# Shaping a minibinder around a methionine-bearing helix

A methionine sits midway along a largely hydrophobic helix in our target, a C2 domain-containing protein from Triplophysa. Our starting minibinder, 91 residues in four helices, surrounds it with nonpolar side chains. Every structure and binding effect we discuss is predicted by computer, not measured at the bench.

The target: MAFLYDVRLAFLVMLMLAQHLELTSAGVRVTGLRAENLSGADPSGNQADAYVKVNCNGVFRSMTEHRTDTDDPQWSAEFIIKNCEVGDTLALEVWDKDLIFDDHLYTCIIELKSGSYRITCPNKYYGTLYFDYIMF

The starting binder: SSKLREKLIELSAKFESGDPSFFKDLRELYKDLVKNASTKSLKEVKEIVKKIVKVMKKEGGESKLYKEILDFFEWLAELLEKELERREAAA

Co-folded model of the target and the binder:
Amino acid sequence: MAFLYDVRLAFLVMLMLAQHLELTSAGVRVTGLRAENLSGADPSGNQADAYVKVNCNGVFRSMTEHRTDTDDPQWSAEFIIKNCEVGDTLALEVWDKDLIFDDHLYTCIIELKSGSYRITCPNKYYGTLYFDYIMF
Amino acid sequence: SSKLREKLIELSAKFESGDPSFFKDLRELYKDLVKNASTKSLKEVKEIVKKIVKVMKKEGGESKLYKEILDFFEWLAELLEKELERREAAA
């Protein structure tokens, strides 16, 4: 009886700790990804096929689909990036898809702050990236 | 959360039936949870797990299941320590 009761208590603790770890997951949600005037494209008619790679502390986490033939793309992708917390560095790399080698246009780098923010990230040569993030 | 709930239901059934894959599946679940949890929560859970290990070693249960549970908590304590060390090195 006592050892069976101890084993059941241990199992219950295993479940409770698992639940606790899940409920206290921390991270960042990235939404509203769009760009304007991606001048890395040929202005004579070959617009960008742009996509965005998202990194946290130098580690690749996810990327958007590419948007064909537009210098003003809007991406539907939304990211929930766990283990990316306040004080970490979020980097969004803007790329142009090519036949052989994709071209890196620029990277938007921010230090994550508690709360919810709308980010505008201009580049002198390659337009402006916009996104929202919220820490949770 | 519903994914976790489904996993916990499956694990509960395996625990009650004595399924030999229980501890393997439980370890895989905890690898994912530890990877994604906040550093604060990892520290809290590590302290709890260390106390559990200490109590179980002091009680000294002899059954196979008791020993497997103790092995799991010792493994979890090490997993938590390694993840916290990895995060500290990256900071």

That methionine is the target's M14. Each round changes the binder, working from the best design so far.

## 1. Positions 30, 33 and 73

We change Y to V at position 30, L to V at 33 and F to V at 73. In helix 2, Y30 hydrogen-bonds to the backbone of target M14 and A18 and lies against L17, A18 and L21, while L33 meets A18, L21 and E22. F73, in helix 4, covers M14.

Computed binding drops sharply, and no reliable bound structure emerges. Three shortened side chains probably hollow out the interface, so we keep the original.

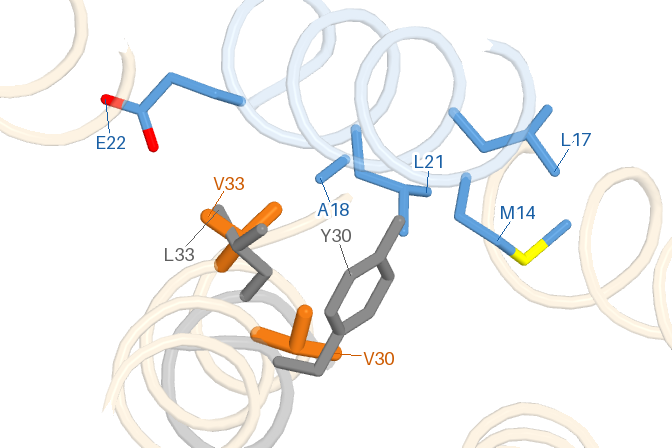
L to V at 33 and Y to V at 30, with old side chains gray, new ones orange, and target M14, L17, A18, L21 and E22 blue. In every panel, a dashed line is a polar contact in that particular model; some don't hold up in repeat predictions, and the text doesn't count them.

## 2. Positions 22, 23 and 52

Next come F to I at position 22, F to Y at 23 and I to V at 52. F22 rests on target F11 and M14, F23 grazes M14, and I52, in helix 3, grazes V13.

Computed binding holds level. I22 keeps only F11, Y23 has no lasting contact, and V52 reaches the target's L4. Gains and losses may cancel, and we keep nothing.

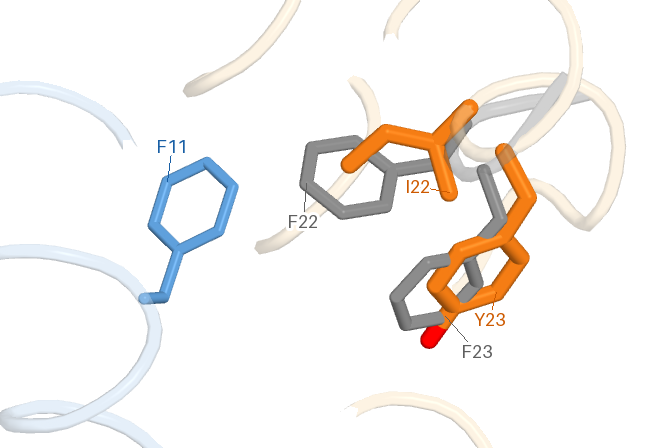
F to I at 22 and F to Y at 23 near target F11, with the old binder overlaid on the new pose.

## 3. Position 26

We try L to M at position 26, where helix 2 presses on target M14.

In silico, it is a draw. Methionine makes the same contact, suggesting that either nonpolar chain serves. Leucine stays.

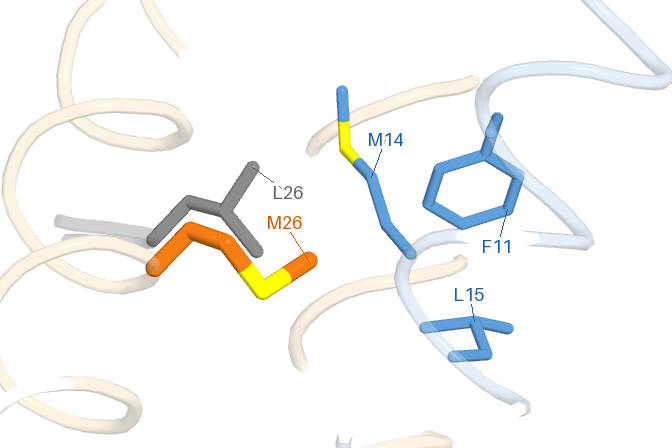
L to M at 26, beside target F11, M14 and L15.

## 4. Positions 28, 36 and 49

The changes are E to K at position 28, N to T at 36 and V to A at 49. Only N36, against target K82, makes real contact; V49 just brushes L17.

Computed binding hardly moves. T36 still meets K82, the other two make no lasting contact, and binder R87 gains a hydrogen bond to target N83. None is kept.

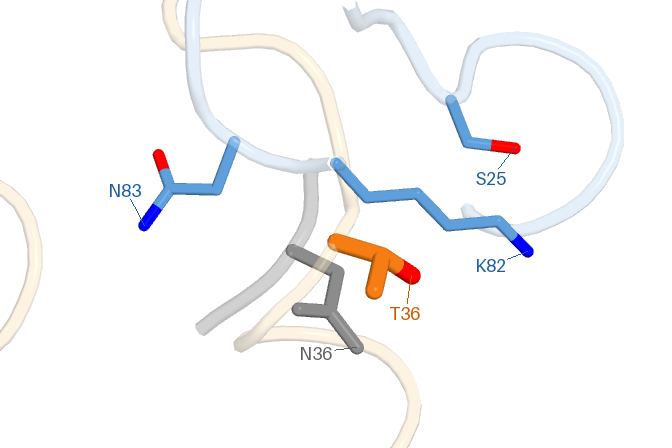
N to T at 36, with target S25, K82 and N83.

## 5. Position 23

Now we change F to M at position 23, which only skims target M14.

The variant ties in silico and is set aside. Methionine skims M14 too, so this position seems peripheral.

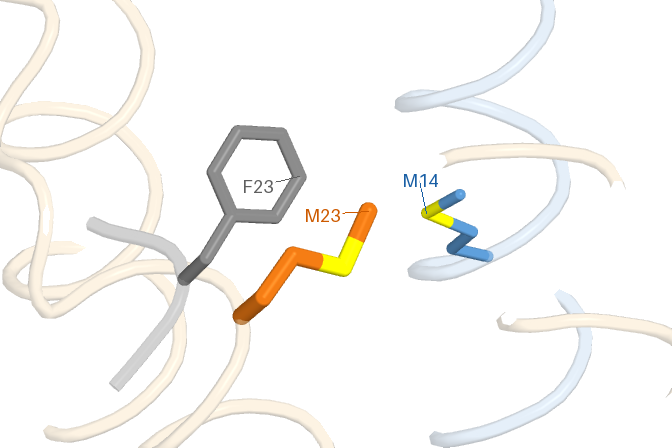
F to M at 23, near target M14.

## 6. Position 41

We make S to K at position 41, in helix 3. The serine touches and hydrogen-bonds to target T24.

Computed binding goes up, and K41 carries forward. It lies along target H20 and hydrogen-bonds to the backbone of L23. Nearby, binder K35, N36 and S38 gain contacts with target V59, R61 and N83. Lysine's reach probably lets its amine find a carbonyl at the end of the target helix.

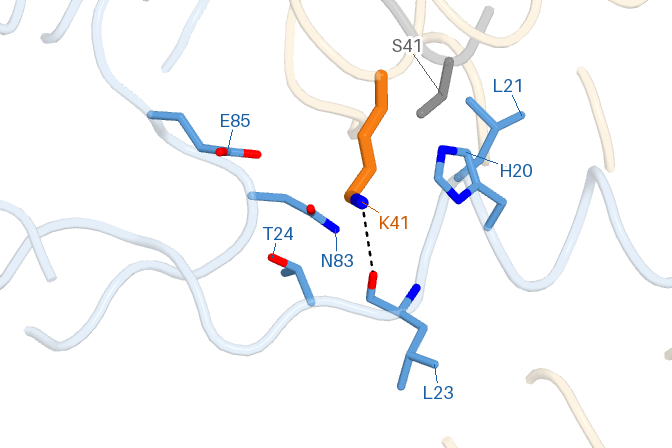
S to K at 41, among target H20, L21, L23, T24, N83 and E85.

## 7. Positions 40, 55 and 73

Here we have K to R at position 40, V to E at 55 and F to Y at 73. K40 grazes target E85, V55 has no regular partner, and F73 covers M14.

This trio outperforms the best design so far in silico, and we keep it. R40 forms a salt bridge with target E85, and E55 meets F3. Y73 still covers M14 and adds hydrogen bonds to the backbone of A10 and M14. The polar links plausibly help, but we cannot divide the credit.

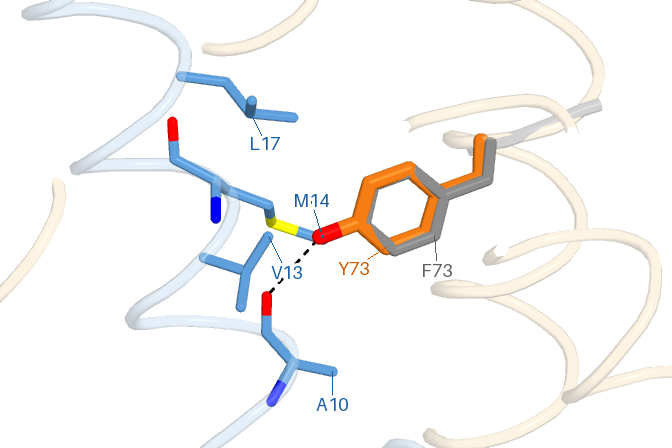
F to Y at 73, with target A10, V13, M14 and L17.

## 8. Positions 1, 30 and 87

We combine S to W at position 1, Y to V at 30 and R to T at 87. S1 hydrogen-bonds to target E22, Y30 to the backbone of M14 and A18, and R87 leans on N57.

The variant underperforms badly in silico, with no trustworthy placement, and is dropped. Losing Y30 again is suspicious, though two other contacting residues change with it.

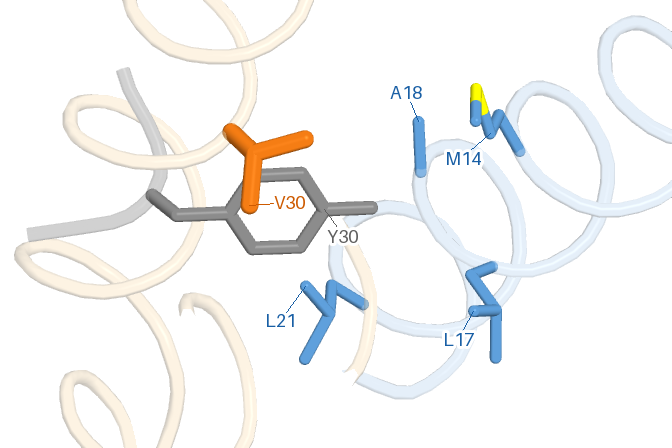
Y to V at 30, facing target M14, L17, A18 and L21.

## 9. Positions 37, 39 and 44

Take A to G at position 37, T to E at 39 and E to V at 44. A37, in a loop, touches target L21. In helix 3, T39 hydrogen-bonds to target D88, and E44 to H20.

Computed binding falls steeply, so all three go. G37 only brushes target N83, V44 only brushes H20, and E39 puts a negative charge beside D88. Repulsion and lost hydrogen bonds likely add up.

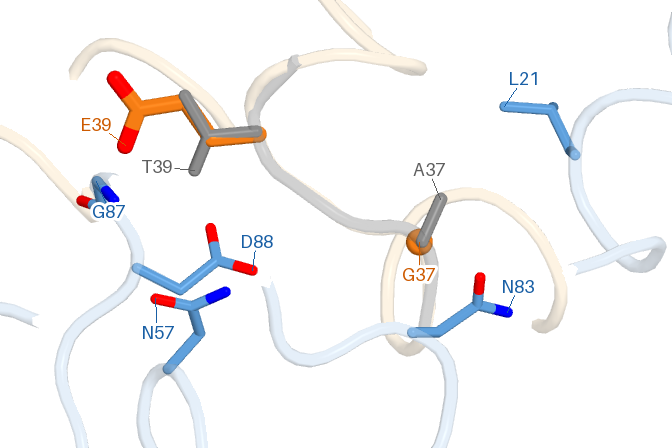
T to E at 39 and A to G at 37, with target L21, N57, N83, G87 and D88.

## 10. Positions 5, 52 and 90

We change R to Q at position 5, I to H at 52 and A to L at 90. I52 skims target F3 and V13; the others have no regular partner.

Up goes computed binding, and all three carry forward. Q5 grazes target Q19, H52 grazes A10, and L90, at the end of helix 4, settles against N57. Binder Y30 also regains target L17. Leucine's added surface may help, though this round cannot isolate it.

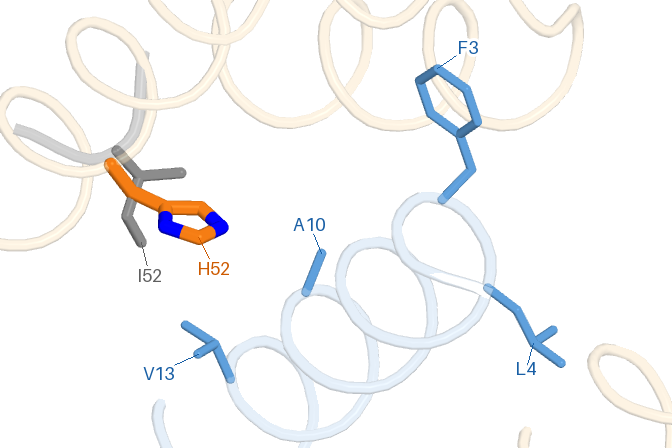
I to H at 52, near target F3, L4, A10 and V13.

## 11. Position 12

Next is S to A at position 12, where helix 1 meets target F11.

We see no real difference in silico. Alanine touches F11 too, so the hydroxyl seems dispensable. Serine remains.

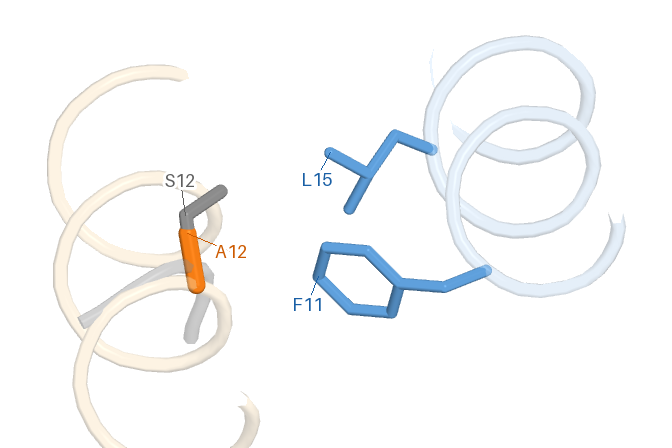
S to A at 12, beside target F11 and L15.

## 12. Positions 8, 30 and 62

The changes are L to I at position 8, Y to M at 30 and E to K at 62. L8 meets target L15 and Q19, Y30 spans M14 to L21, and E62 sits in a loop without a partner.

Computed binding goes down, and we discard the set. I8 keeps its contacts and K62 gains none, but M30 retains only target A18. The lost ring and hydrogen bonds are the likeliest cause.

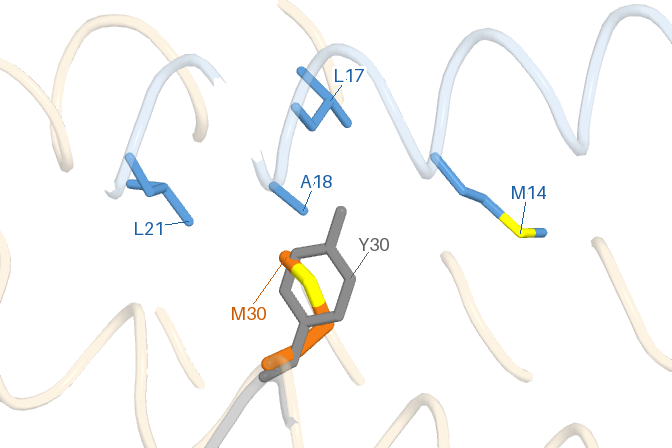
Y to M at 30, with target M14, L17, A18 and L21.

## 13. Position 90

We try L to D at position 90, which rests on target N57.

Aspartate underperforms in silico, so leucine stays. The contact disappears, probably because a short, charged side chain prefers water to lying against this loop.

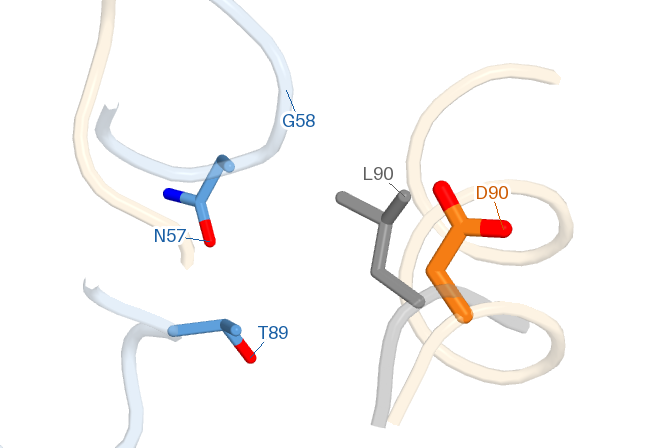
L to D at 90, near target N57, G58 and T89.

## 14. Positions 30, 42 and 66

Now come Y to Q at position 30, L to F at 42 and Y to Q at 66. Y30 holds the target helix around A18, L42 grazes L21, and Y66 covers V7.

Computed binding plunges, leaving no dependable bound structure, and we keep nothing. Glutamine can hydrogen-bond, but probably cannot replace an aromatic ring on this nonpolar surface.

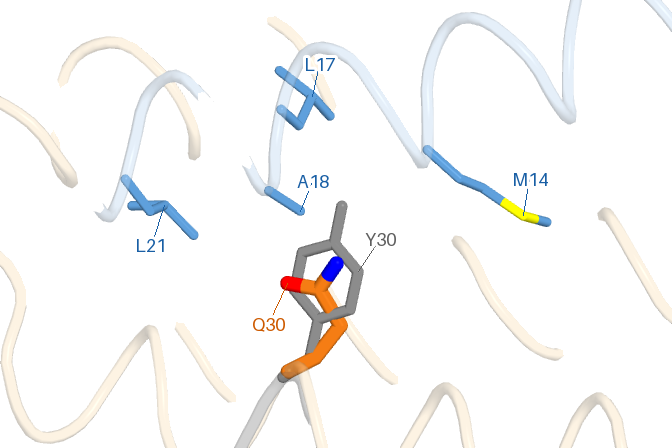
Y to Q at 30, overlaid on the earlier design's pose, with target M14, L17, A18 and L21.

## 15. Positions 30, 41 and 73

We make Y to K at position 30, K to A at 41 and Y to F at 73. All three old residues hydrogen-bond to the target's backbone: Y30 at M14 and A18, K41 at H20 and L23, and Y73 at A10 and M14.

In silico, this underperforms by a wide margin and is dropped. The binder shifts, none of the new residues holds a contact, and helix 1 loses contacts with target F11, L15 and E22. Removing three anchors together probably dislodges it.

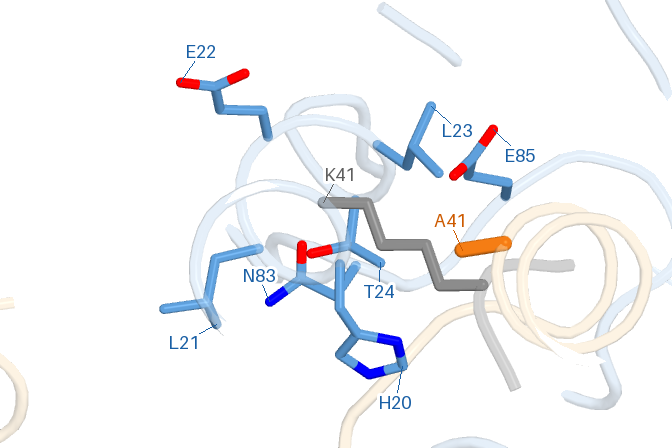
K to A at 41, with target H20, L21, E22, L23, T24, N83 and E85.

## 16. Positions 23, 41 and 73

Consider F to Y at position 23, K to E at 41 and Y to K at 73. F23 skims target M14, K41 lies along H20 and L21, and Y73 covers V13 and M14.

A large fall in computed binding rules this set out. Y23 has no lasting contact, E41 sits near the like-charged target E85, and K73 merely brushes A10. Repulsion and poorer cover of M14 may both contribute.

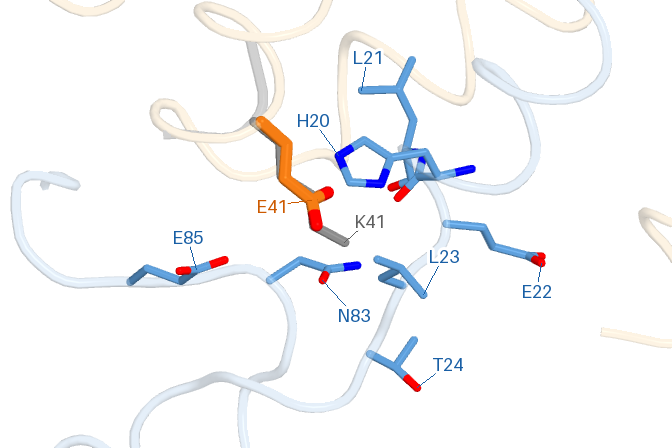
K to E at 41, with target H20, L21, E22, L23, T24, N83 and E85.

## 17. Positions 16, 52 and 61

We change E to K at position 16, H to M at 52 and G to E at 61. E16 grazes target R8, H52 grazes A10, and G61 has no partner.

Computed binding is essentially unchanged, and we keep none. M52 fits against target A10 and V13, while the others make no lasting contact. The contacts do not explain why this brings no gain.

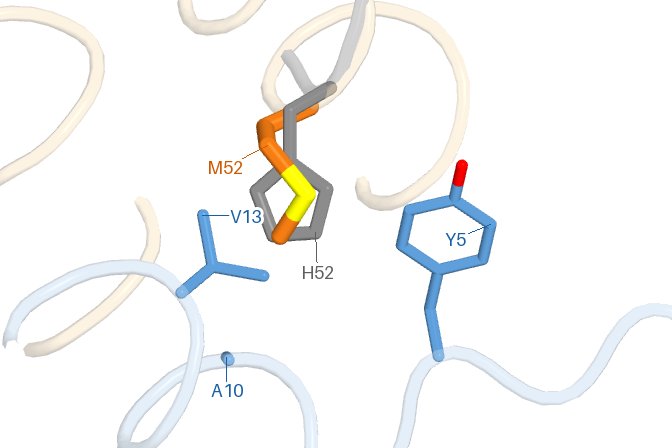
H to M at 52, near target Y5, A10 and V13.

## 18. Positions 5, 16 and 36

Here we have Q to D at position 5, E to S at 16 and N to D at 36. Q5 and E16 skim target Q19 and R8, and N36 makes a backbone hydrogen bond with R61.

The result in silico is a tie, so nothing carries forward. D5 still skims Q19, S16 loses R8, and D36 keeps the bond, which likely depends little on its side chain.

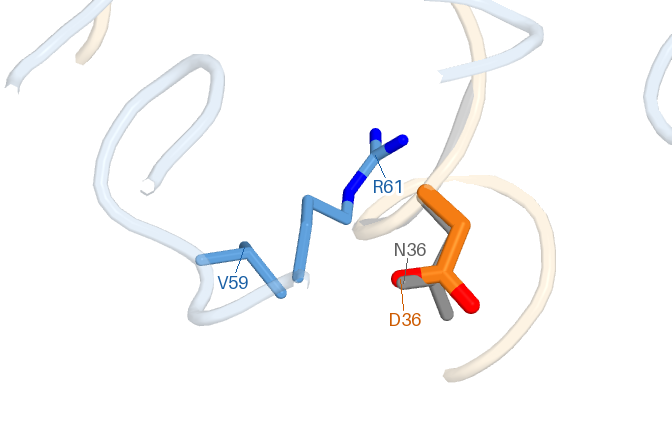
N to D at 36, beside target V59 and R61.

## What the predictions favor

The best design comes from round 10 and carries Q5, R40, K41, H52, E55, Y73 and L90. It far outperforms the start in silico, with a confidently predicted interface.

Its sequence: SSKLQEKLIELSAKFESGDPSFFKDLRELYKDLVKNASTRKLKEVKEIVKKHVKEMKKEGGESKLYKEILDFYEWLAELLEKELERREALA

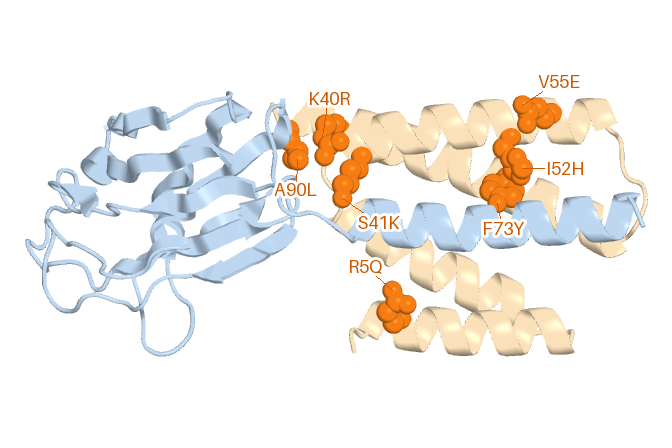
The final complex, with the target pale blue, the binder pale orange, and side chains that differ from the start as orange spheres.

The predictions favor nonpolar cover along the target helix from V7 to L21, supplied by binder positions including 22, 26, 33, 45, 69 and 72. They favor tyrosines at 30 and 73, which combine that cover with hydrogen bonds to the target's backbone. Every variant lacking Y30 loses computed binding, although each carries other changes too.

Toward the rim, they favor lysine at 41 and leucine over aspartate at 90, both tested alone. Evidence from grouped changes supports R40 beside target E85, T39 beside D88 and E44 beside H20. Binder positions 12, 23 and 36 appear tolerant.

What they disfavor is small or charged replacements for the two tyrosines, and acidic side chains at binder positions 39 and 41, next to the target's D88 and E85.